# Antibody Fv design against a polymer-forming cytoskeletal protein

The target is a polymer-forming cytoskeletal protein from Flavobacteriaceae, possibly a single domain of it. The site lies mostly on β-strands and mixes acidic and basic side chains with glutamines and a tyrosine.

Target sequence: MKRDKKLDSSSIQNIISPSTRVKGDFSSNGDIRVDGYLEGTVKTSGKVVVGKDGQIVGKLECTSAYFEGAFQGEMKIENTLTLKASAKIEGDVVTEKLMVEPGAIFNVSCVMKSTVKDLKGDAKTQKTA

Starting Fv: VH: QVQLQESGPGLVKPSETLSLTCTVSGFSIAISIIHWVRQAPGKGLEWLGVIYPNGDTEYNTPFTSRLTISVDTSKNQFSLKLSSVTAADTAVYYCARQYYTSLAHWGQGTLVTVSS VL: EIVLTQSPDFQSVTPKEKVTITCRASQSVGSDLHWYQQKPDQSPKLLIKHASTLQSGIPSRFSGSGSGTDFTLTINSLEAEDAATYYCQQSYTSPPTFGQGTKLEIK

Computed backbone of the complex, before any changes:
Amino acid sequence: MKRDKKLDSSSIQNIISPSTRVKGDFSSNGDIRVDGYLEGTVKTSGKVVVGKDGQIVGKLECTSAYFEGAFQGEMKIENTLTLKASAKIEGDVVTEKLMVEPGAIFNVSCVMKSTVKDLKGDAKTQKTA
Amino acid sequence: QVQLQESGPGLVKPSETLSLTCTVSGFSIAISIIHWVRQAPGKGLEWLGVIYPNGDTEYNTPFTSRLTISVDTSKNQFSLKLSSVTAADTAVYYCARQYYTSLAHWGQGTLVTVSS
Amino acid sequence: EIVLTQSPDFQSVTPKEKVTITCRASQSVGSDLHWYQQKPDQSPKLLIKHASTLQSGIPSRFSGSGSGTDFTLTINSLEAEDAATYYCQQSYTSPPTFGQGTKLEIK
């Protein structure tokens, strides 16, 4: 019924289990769920979901991201970044839309992409110390 | 601002357990990845281990049987215990906070001398 | 484990000169190589992250380059306060490892 190669990447999930630690680059066209630890560059045209016990450290590039867990580093989100109450984010964020539940920790420099559209602006993505 | 401070006894007798704490502030301990690194007098840097936010640890191979790294989130403290010490364990001990993949913030270090 | 070998071990340098320190990894570490400065009786300080990215607050006379196995730290126009020991460190694979260090002194 369903498992042919024509299915888009949303029918194939990439899952990092809670007890798994990965160091390296992870690229995909599909959705990624992180319930463990992932250090490096994560890049996908899909969505990224970080569960309550999950953490990404490094660089994240994706279309939309949903966090119950932790992040440290730089993220570039094409559309929507959603932070649930348990989320803990530190670093630099670029996103079009940001949705934050009460309780989330959000210690970031954040640039809202929808206001810039990169009109040759002078916006910088680096964090000010 | 981010701060880390190591503390503990400066003198430990051979065969006993070296015990240190790293008190932290200026960042969320709940997402923090903390490394321990030591430096024998006049020598280079030696990585000891790391603790992740979920409490998981990784230890450098020579230390797997003697080293314990832990966290007390209620006290904003990380701890290092090294059992069965010898003179070879005399060193300055550092805790350091990982940001992205590098060790961006270091404590001042504390010298531990192993001597009878 | 990945061995990092720095060159030189020691260098005596005249102020205002360009200084080059190299770090060679026993196998590829991609760009996951970092440089630290340690002055006498101080803790290490991050200078360069990810091979070439200057850490905030570090003077622009410092730069890093390389990828894979061969990396270089460059100090353009050495200042007196740059006398220190410099370490490379890889974070590509566990355990993270440090080079043996390069000590710079002022002539």

All structures and changes in binding described here are computed, not measured. Numbering is sequential along each chain. Binder residues are marked VH or VL, and unmarked residues belong to the target.

1. VL P95L replaces a CDR-L3 proline that has no lasting target contact. The predicted outcome is no real change in binding, and proline stays. Leucine also finds no partner, and a new backbone hydrogen bond from VL Thr93 to Lys23 appears to add little.

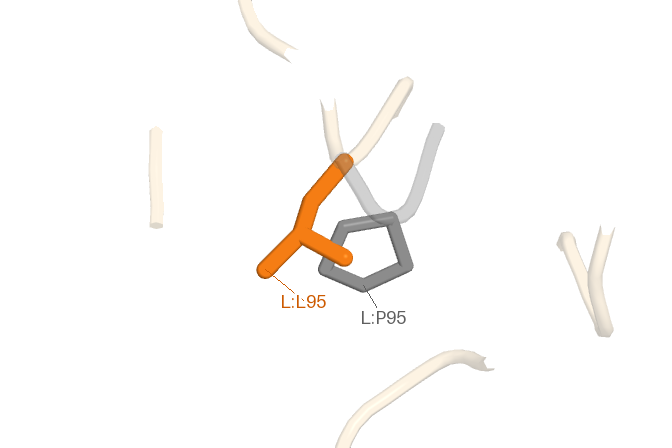
VL P95L, with the old side chain gray and the new one orange; target residues, blue in close-ups, are too distant to draw here. Only one of the repeated predictions is pictured each time, with dashes for its possible hydrogen bonds; only those that persist from model to model count as bonds in the text.

2. VH I31D and VH Y99M alter a CDR-H1 isoleucine lying against Ala70, Lys88 and Glu90, its backbone bonded to Gln55, and a CDR-H3 tyrosine resting on Gln72. Predicted binding is far down against the running best, and both are dropped. The mutant cannot be placed reliably. A carboxylate beside Glu90 and the loss of the ring are both plausible costs.

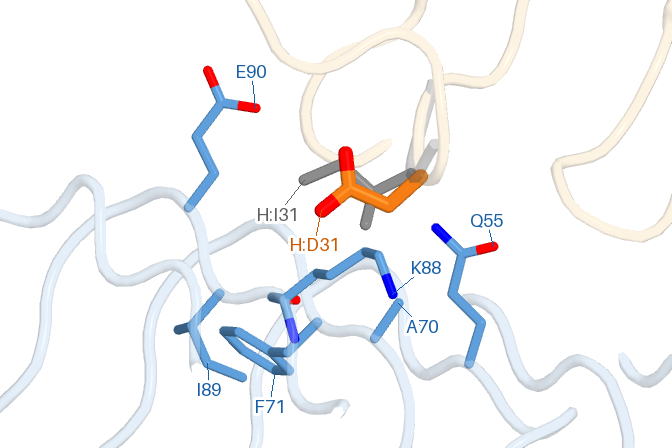
VH I31D overlaid on the earlier design's pose, with target Gln55, Ala70, Lys88 and Glu90.

3. VH T101G removes a CDR-H3 side chain touching Glu39, while VL Q55N shortens a CDR-L2 residue with no stable contact. Modelled binding drops sharply, so neither is kept. There is no dependable pose to explain this, though glycine may make CDR-H3 too flexible.

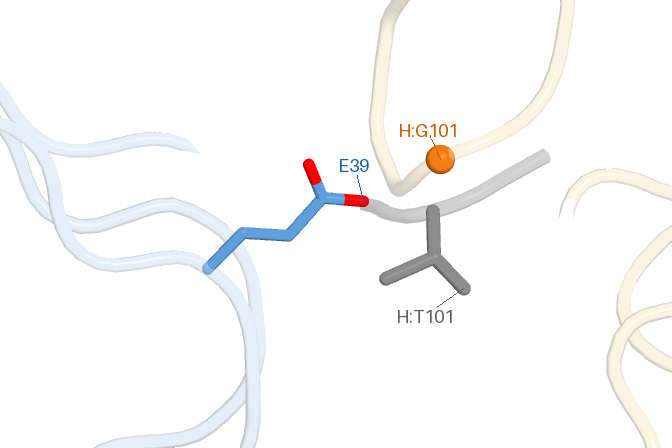
VH T101G with target Glu39.

4. VL S56G changes a CDR-L2 serine that does not engage the target. The call on predicted binding is neutral, and serine stays. Glycine is equally uninvolved, which probably explains the tolerance, although VH Tyr52 picks up a hydrogen bond to Lys23.

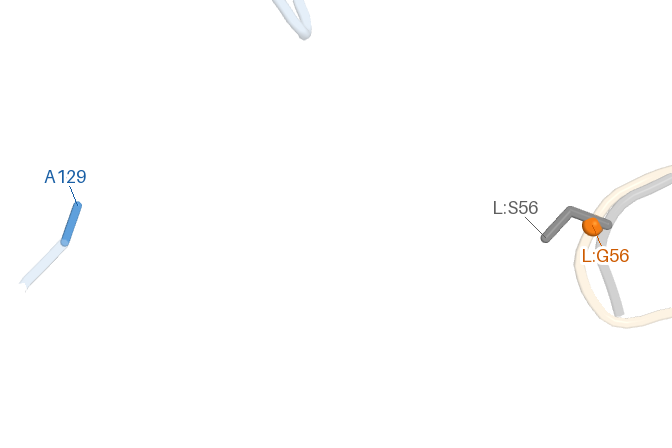
VL S56G with target Ala129.

5. VH Q98R replaces a CDR-H3 glutamine hydrogen-bonded to Glu39. The computed outcome is essentially unchanged binding, so glutamine remains. Arginine forms a salt bridge with Glu39, a hydrogen bond to Tyr37 and a backbone bond to Gln72, while VH Tyr100 meets Val57. The cost of desolvating and ordering a long charged side chain may cancel these gains.

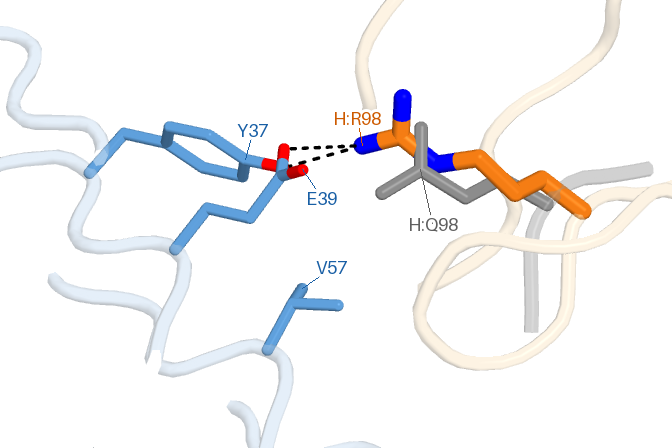
VH Q98R with target Tyr37, Glu39 and Val57.

6. VH Y52N removes a CDR-H2 ring lying against Arg21 and Tyr37, and VL S91D puts a charge at a CDR-L3 position with no persistent contact. Expected binding is far below the running best, and the pair is discarded. No trustworthy pose emerges. Lost aromatic packing is a likely cause, but the added acid may contribute.

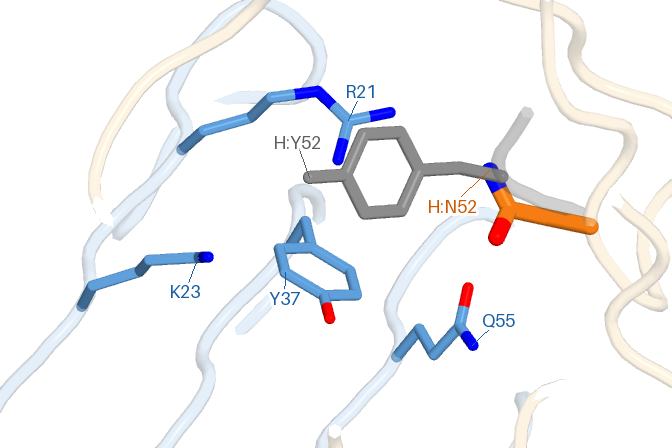
VH Y52N with target Arg21, Lys23, Tyr37 and Gln55.

7. VL Y92H and VL S94N change CDR-L3 residues that have no regular partner on the target. Predicted binding rises, and this mutant becomes the running best. VL Asn94 hydrogen-bonds to Lys23, which VL His92 only grazes. VH Tyr100 also reaches Glu74, while VL Asp32 comes near the like-charged Asp25. Giving the lysine an amide acceptor plausibly helps, though neither replacement is tested alone.

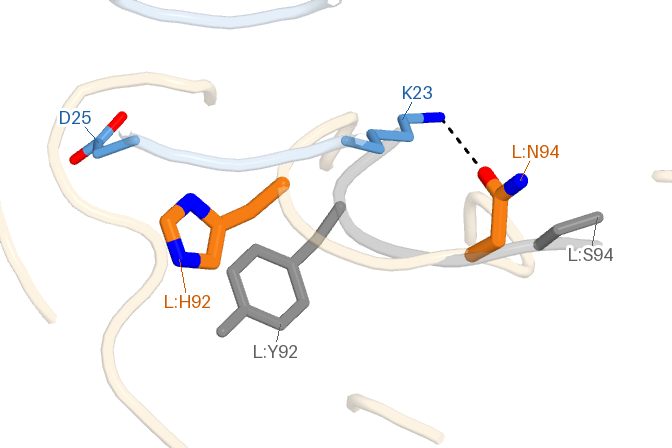
VL S94N and VL Y92H with target Lys23 and Asp25.

8. VH A30S changes a CDR-H1 alanine brushing Lys88, and VH N54K a CDR-H2 asparagine without a lasting contact. The outcome is a predicted gain in binding, and both carry forward. VH Ser30 hydrogen-bonds to Lys88, VH Lys54 lies against Asp53, and VL Asp32 no longer crowds Asp25. Each new side chain suits its charged neighbour, so either could be responsible.

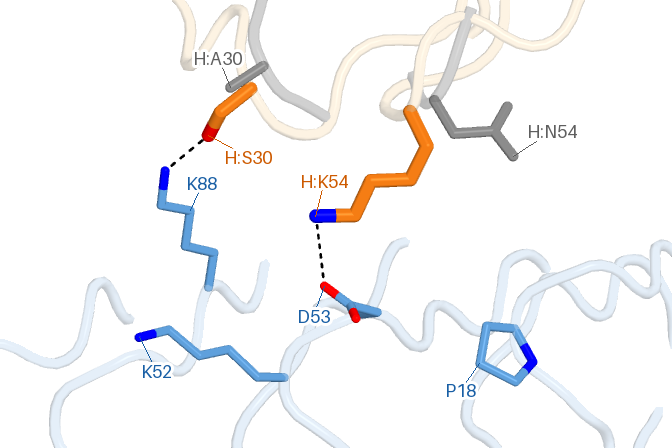
VH N54K and VH A30S with target Lys52, Asp53 and Lys88.

9. VH I31K and VH Y52D put charges in place of the isoleucine beside Ala70, Lys88 and Glu90 and the ring against Arg21 and Tyr37. Modelled binding is far down, and the running best stands. The complex has no reliable geometry. Opposite charges are available nearby, so the result suggests that charge pairing cannot substitute for packing at one or both positions.

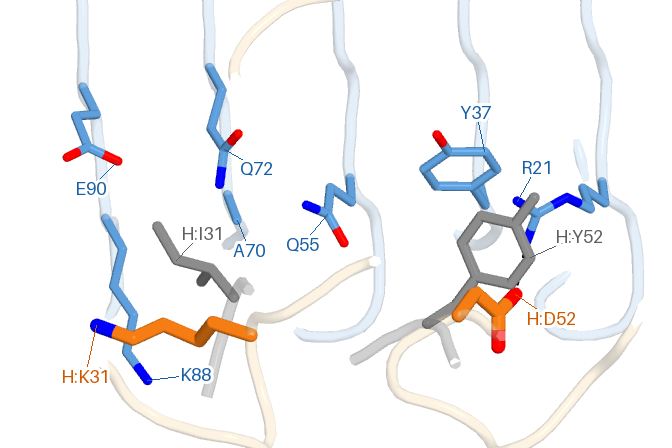
VH I31K and VH Y52D with target Arg21, Tyr37, Ala70, Lys88 and Glu90.

10. VH I33V trims a CDR-H1 side chain touching Tyr37, and VL N94Q lengthens the amide bonded to Lys23. Predicted binding stays level, and neither is adopted. Valine still meets Tyr37, and glutamine keeps the hydrogen bond while lying along Lys23, though VH Ile31 loses touch with Glu90. Both replacements seem to preserve the chemistry that matters.

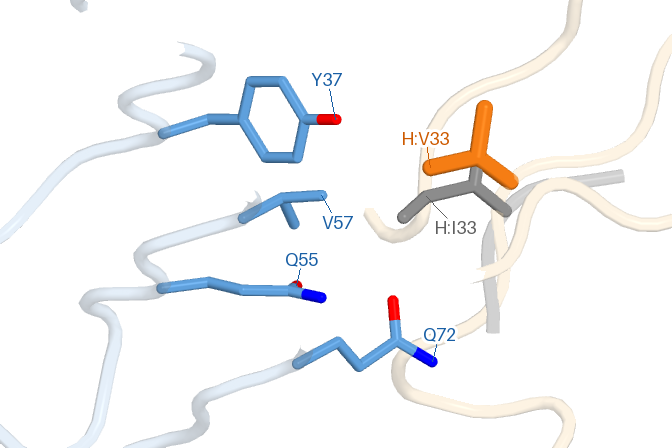
VH I33V with target Tyr37, Gln55, Val57 and Gln72.

11. VH S28D replaces a CDR-H1 serine in slight contact with Lys88 and Glu90. The call on computed binding is favorable, and the replacement joins the running best. Aspartate forms a salt bridge with Lys88, and VH Ile31 gains contact with Gln72. The gain belongs to this single replacement, most likely through the new charge pair.

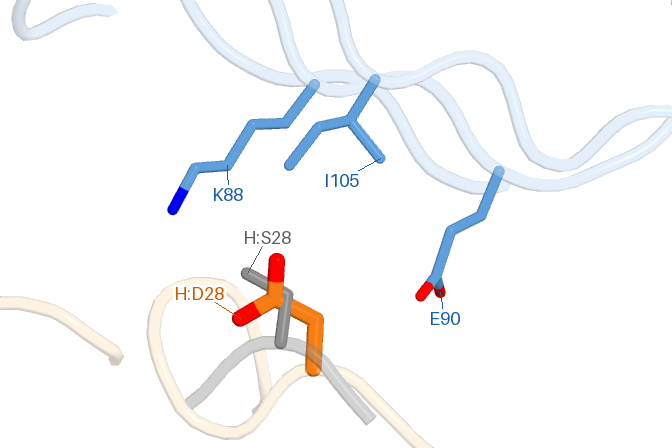
VH S28D with target Lys88, Glu90 and Ile105.

12. VH S30R replaces the serine bonded to Lys88, and VH Y52F takes the hydroxyl off the ring against Arg21 and Tyr37. The outcome is a predicted loss of binding, so both are set aside. Phenylalanine keeps the ring's contacts, whereas arginine trades the hydrogen bond for a positive charge near Lys88. Repulsion there is the likelier explanation.

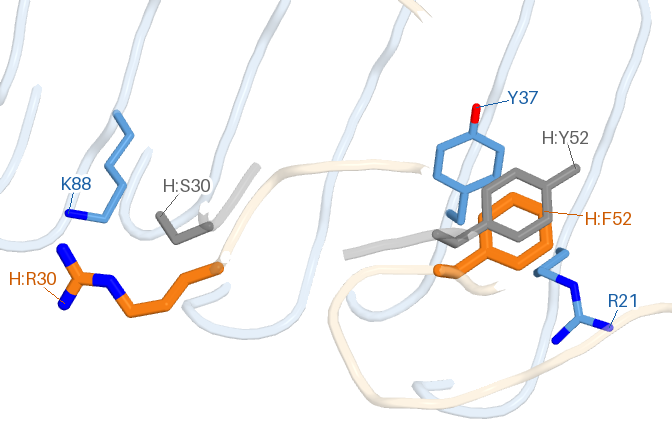
VH Y52F and VH S30R with target Arg21, Tyr37 and Lys88.

13. VH I33P and VH T101S alter residues resting on Tyr37 and Glu39, respectively. Predicted binding is up against the running best, and both are retained. Proline only skims Tyr37 and serine has no stable contact, but Gln72 gains hydrogen bonds from VH Ser32 and the VH Ile31 backbone, and VH Pro53 settles against Tyr37. Some contacts go, including VH Ile31 with Glu90 and VH Tyr99 with Gly91. Proline may hold CDR-H1 in a better-fitting shape, although its effect is not isolated.

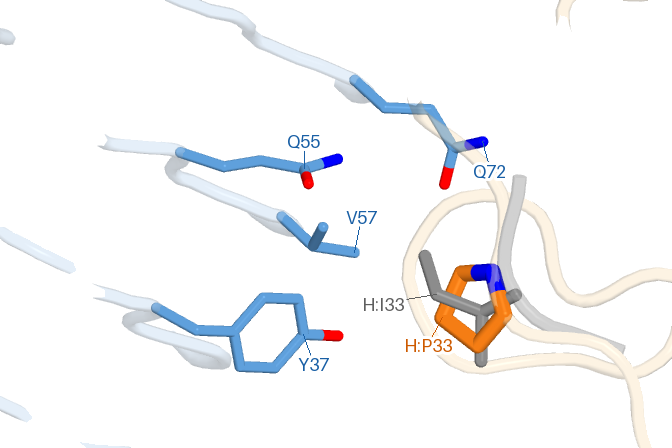
VH I33P with target Tyr37, Gln55, Val57 and Gln72.

14. VH K54F replaces the lysine that touches Asp53 and bonds to its backbone, while VL N94D turns the amide bonded to Lys23 into an acid. Expected binding drops, and the running best is unchanged. Phenylalanine finds no partner, and aspartate makes a salt bridge with Lys23. Losing the hold on Asp53 probably outweighs anything that bridge supplies.

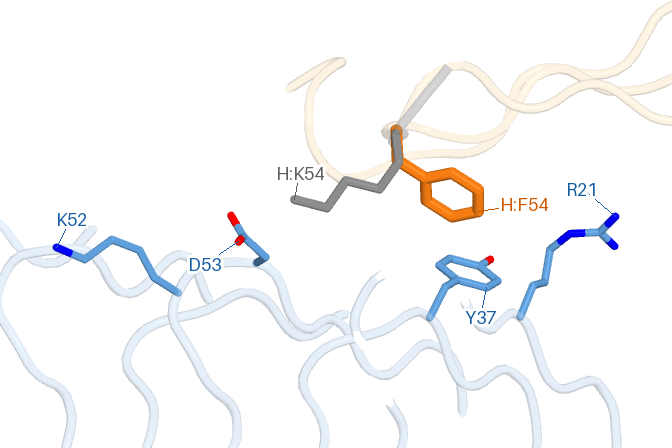
VH K54F with target Arg21, Tyr37, Lys52 and Asp53.

15. VH S32P replaces the serine bonded to Gln72, and VH Y99M the ring lying on Gln72 and Glu90. The call on predicted binding is strongly unfavorable, and neither is kept. Both new residues scarcely reach Gln72, and VH Ile31 loses its Ala70 contact and its backbone bond to Gln72. Proline may distort CDR-H1, but VH Y99M also features in mutant 2 and remains suspect.

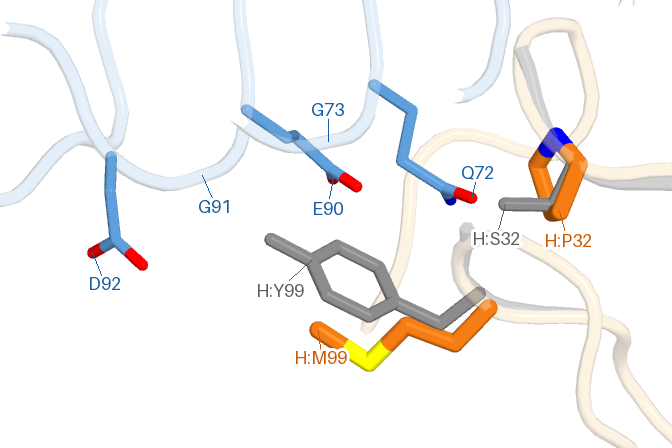
VH Y99M and VH S32P with target Gln72, Gly73, Glu90 and Gly91.

16. VH S30Y and VH S32E enlarge the serines bonded to Lys88 and Gln72. The modelled outcome is a loss of binding, and both serines stay. Tyrosine does not engage the target, while glutamate still bonds to Gln72 but sits near Glu90. The VH Arg97 salt bridge to Glu90 disappears, as do backbone bonds from VH Ile31 and VH Gln98 to Gln72. Bulk and repulsion plausibly disrupt this network, despite a new bond from VH Tyr99 to Glu90.

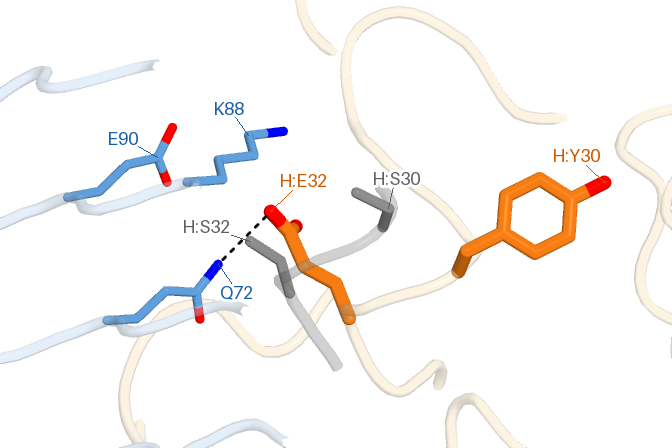
VH S32E and VH S30Y with target Gln72, Lys88 and Glu90.

The best design overall is mutant 13, carrying VH S28D, A30S, I33P, N54K and T101S with VL Y92H and S94N. It is predicted to bind far better than the starting Fv, and its interface is modelled with confidence.

Final Fv: VH: QVQLQESGPGLVKPSETLSLTCTVSGFDISISPIHWVRQAPGKGLEWLGVIYPKGDTEYNTPFTSRLTISVDTSKNQFSLKLSSVTAADTAVYYCARQYYSSLAHWGQGTLVTVSS VL: EIVLTQSPDFQSVTPKEKVTITCRASQSVGSDLHWYQQKPDQSPKLLIKHASTLQSGIPSRFSGSGSGTDFTLTINSLEAEDAATYYCQQSHTNPPTFGQGTKLEIK

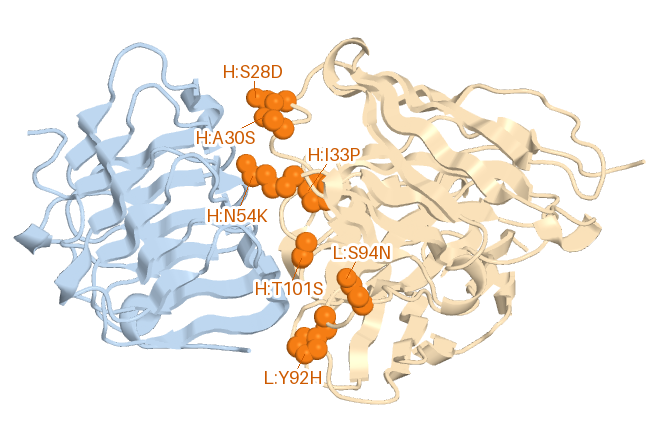
The final complex, with the target pale blue, the binder pale orange and side chains that differ from the start as orange spheres.

The predictions favor an interface carried mainly by VH. In CDR-H1, Lys88 is best met by an acid at VH 28 and a small hydroxyl at VH 30, with nonpolar VH Ile31 against Ala70 and small, neutral VH Ser32 bonding to Gln72. In CDR-H2, they favor an aromatic ring at VH 52 against Arg21 and Tyr37, and lysine at VH 54 beside Asp53. In CDR-L3, either amide at VL 94 suits Lys23.

The favored design also keeps salt bridges from VH Asp56 and VH Glu58 to Arg21 and from VH Arg97 to Glu90, along with VH Tyr100 over Gly58 and Gly73, though none of these positions is varied. VH Gln98 bonds to Glu39, and VH Tyr99 covers Gln72 and Glu90. Judging mostly from paired replacements, the things to avoid are charge at VH 31, loss of the rings at VH 52 and VH 99, bulk at VH 30, proline at VH 32, and like charges beside Lys88 or Glu90.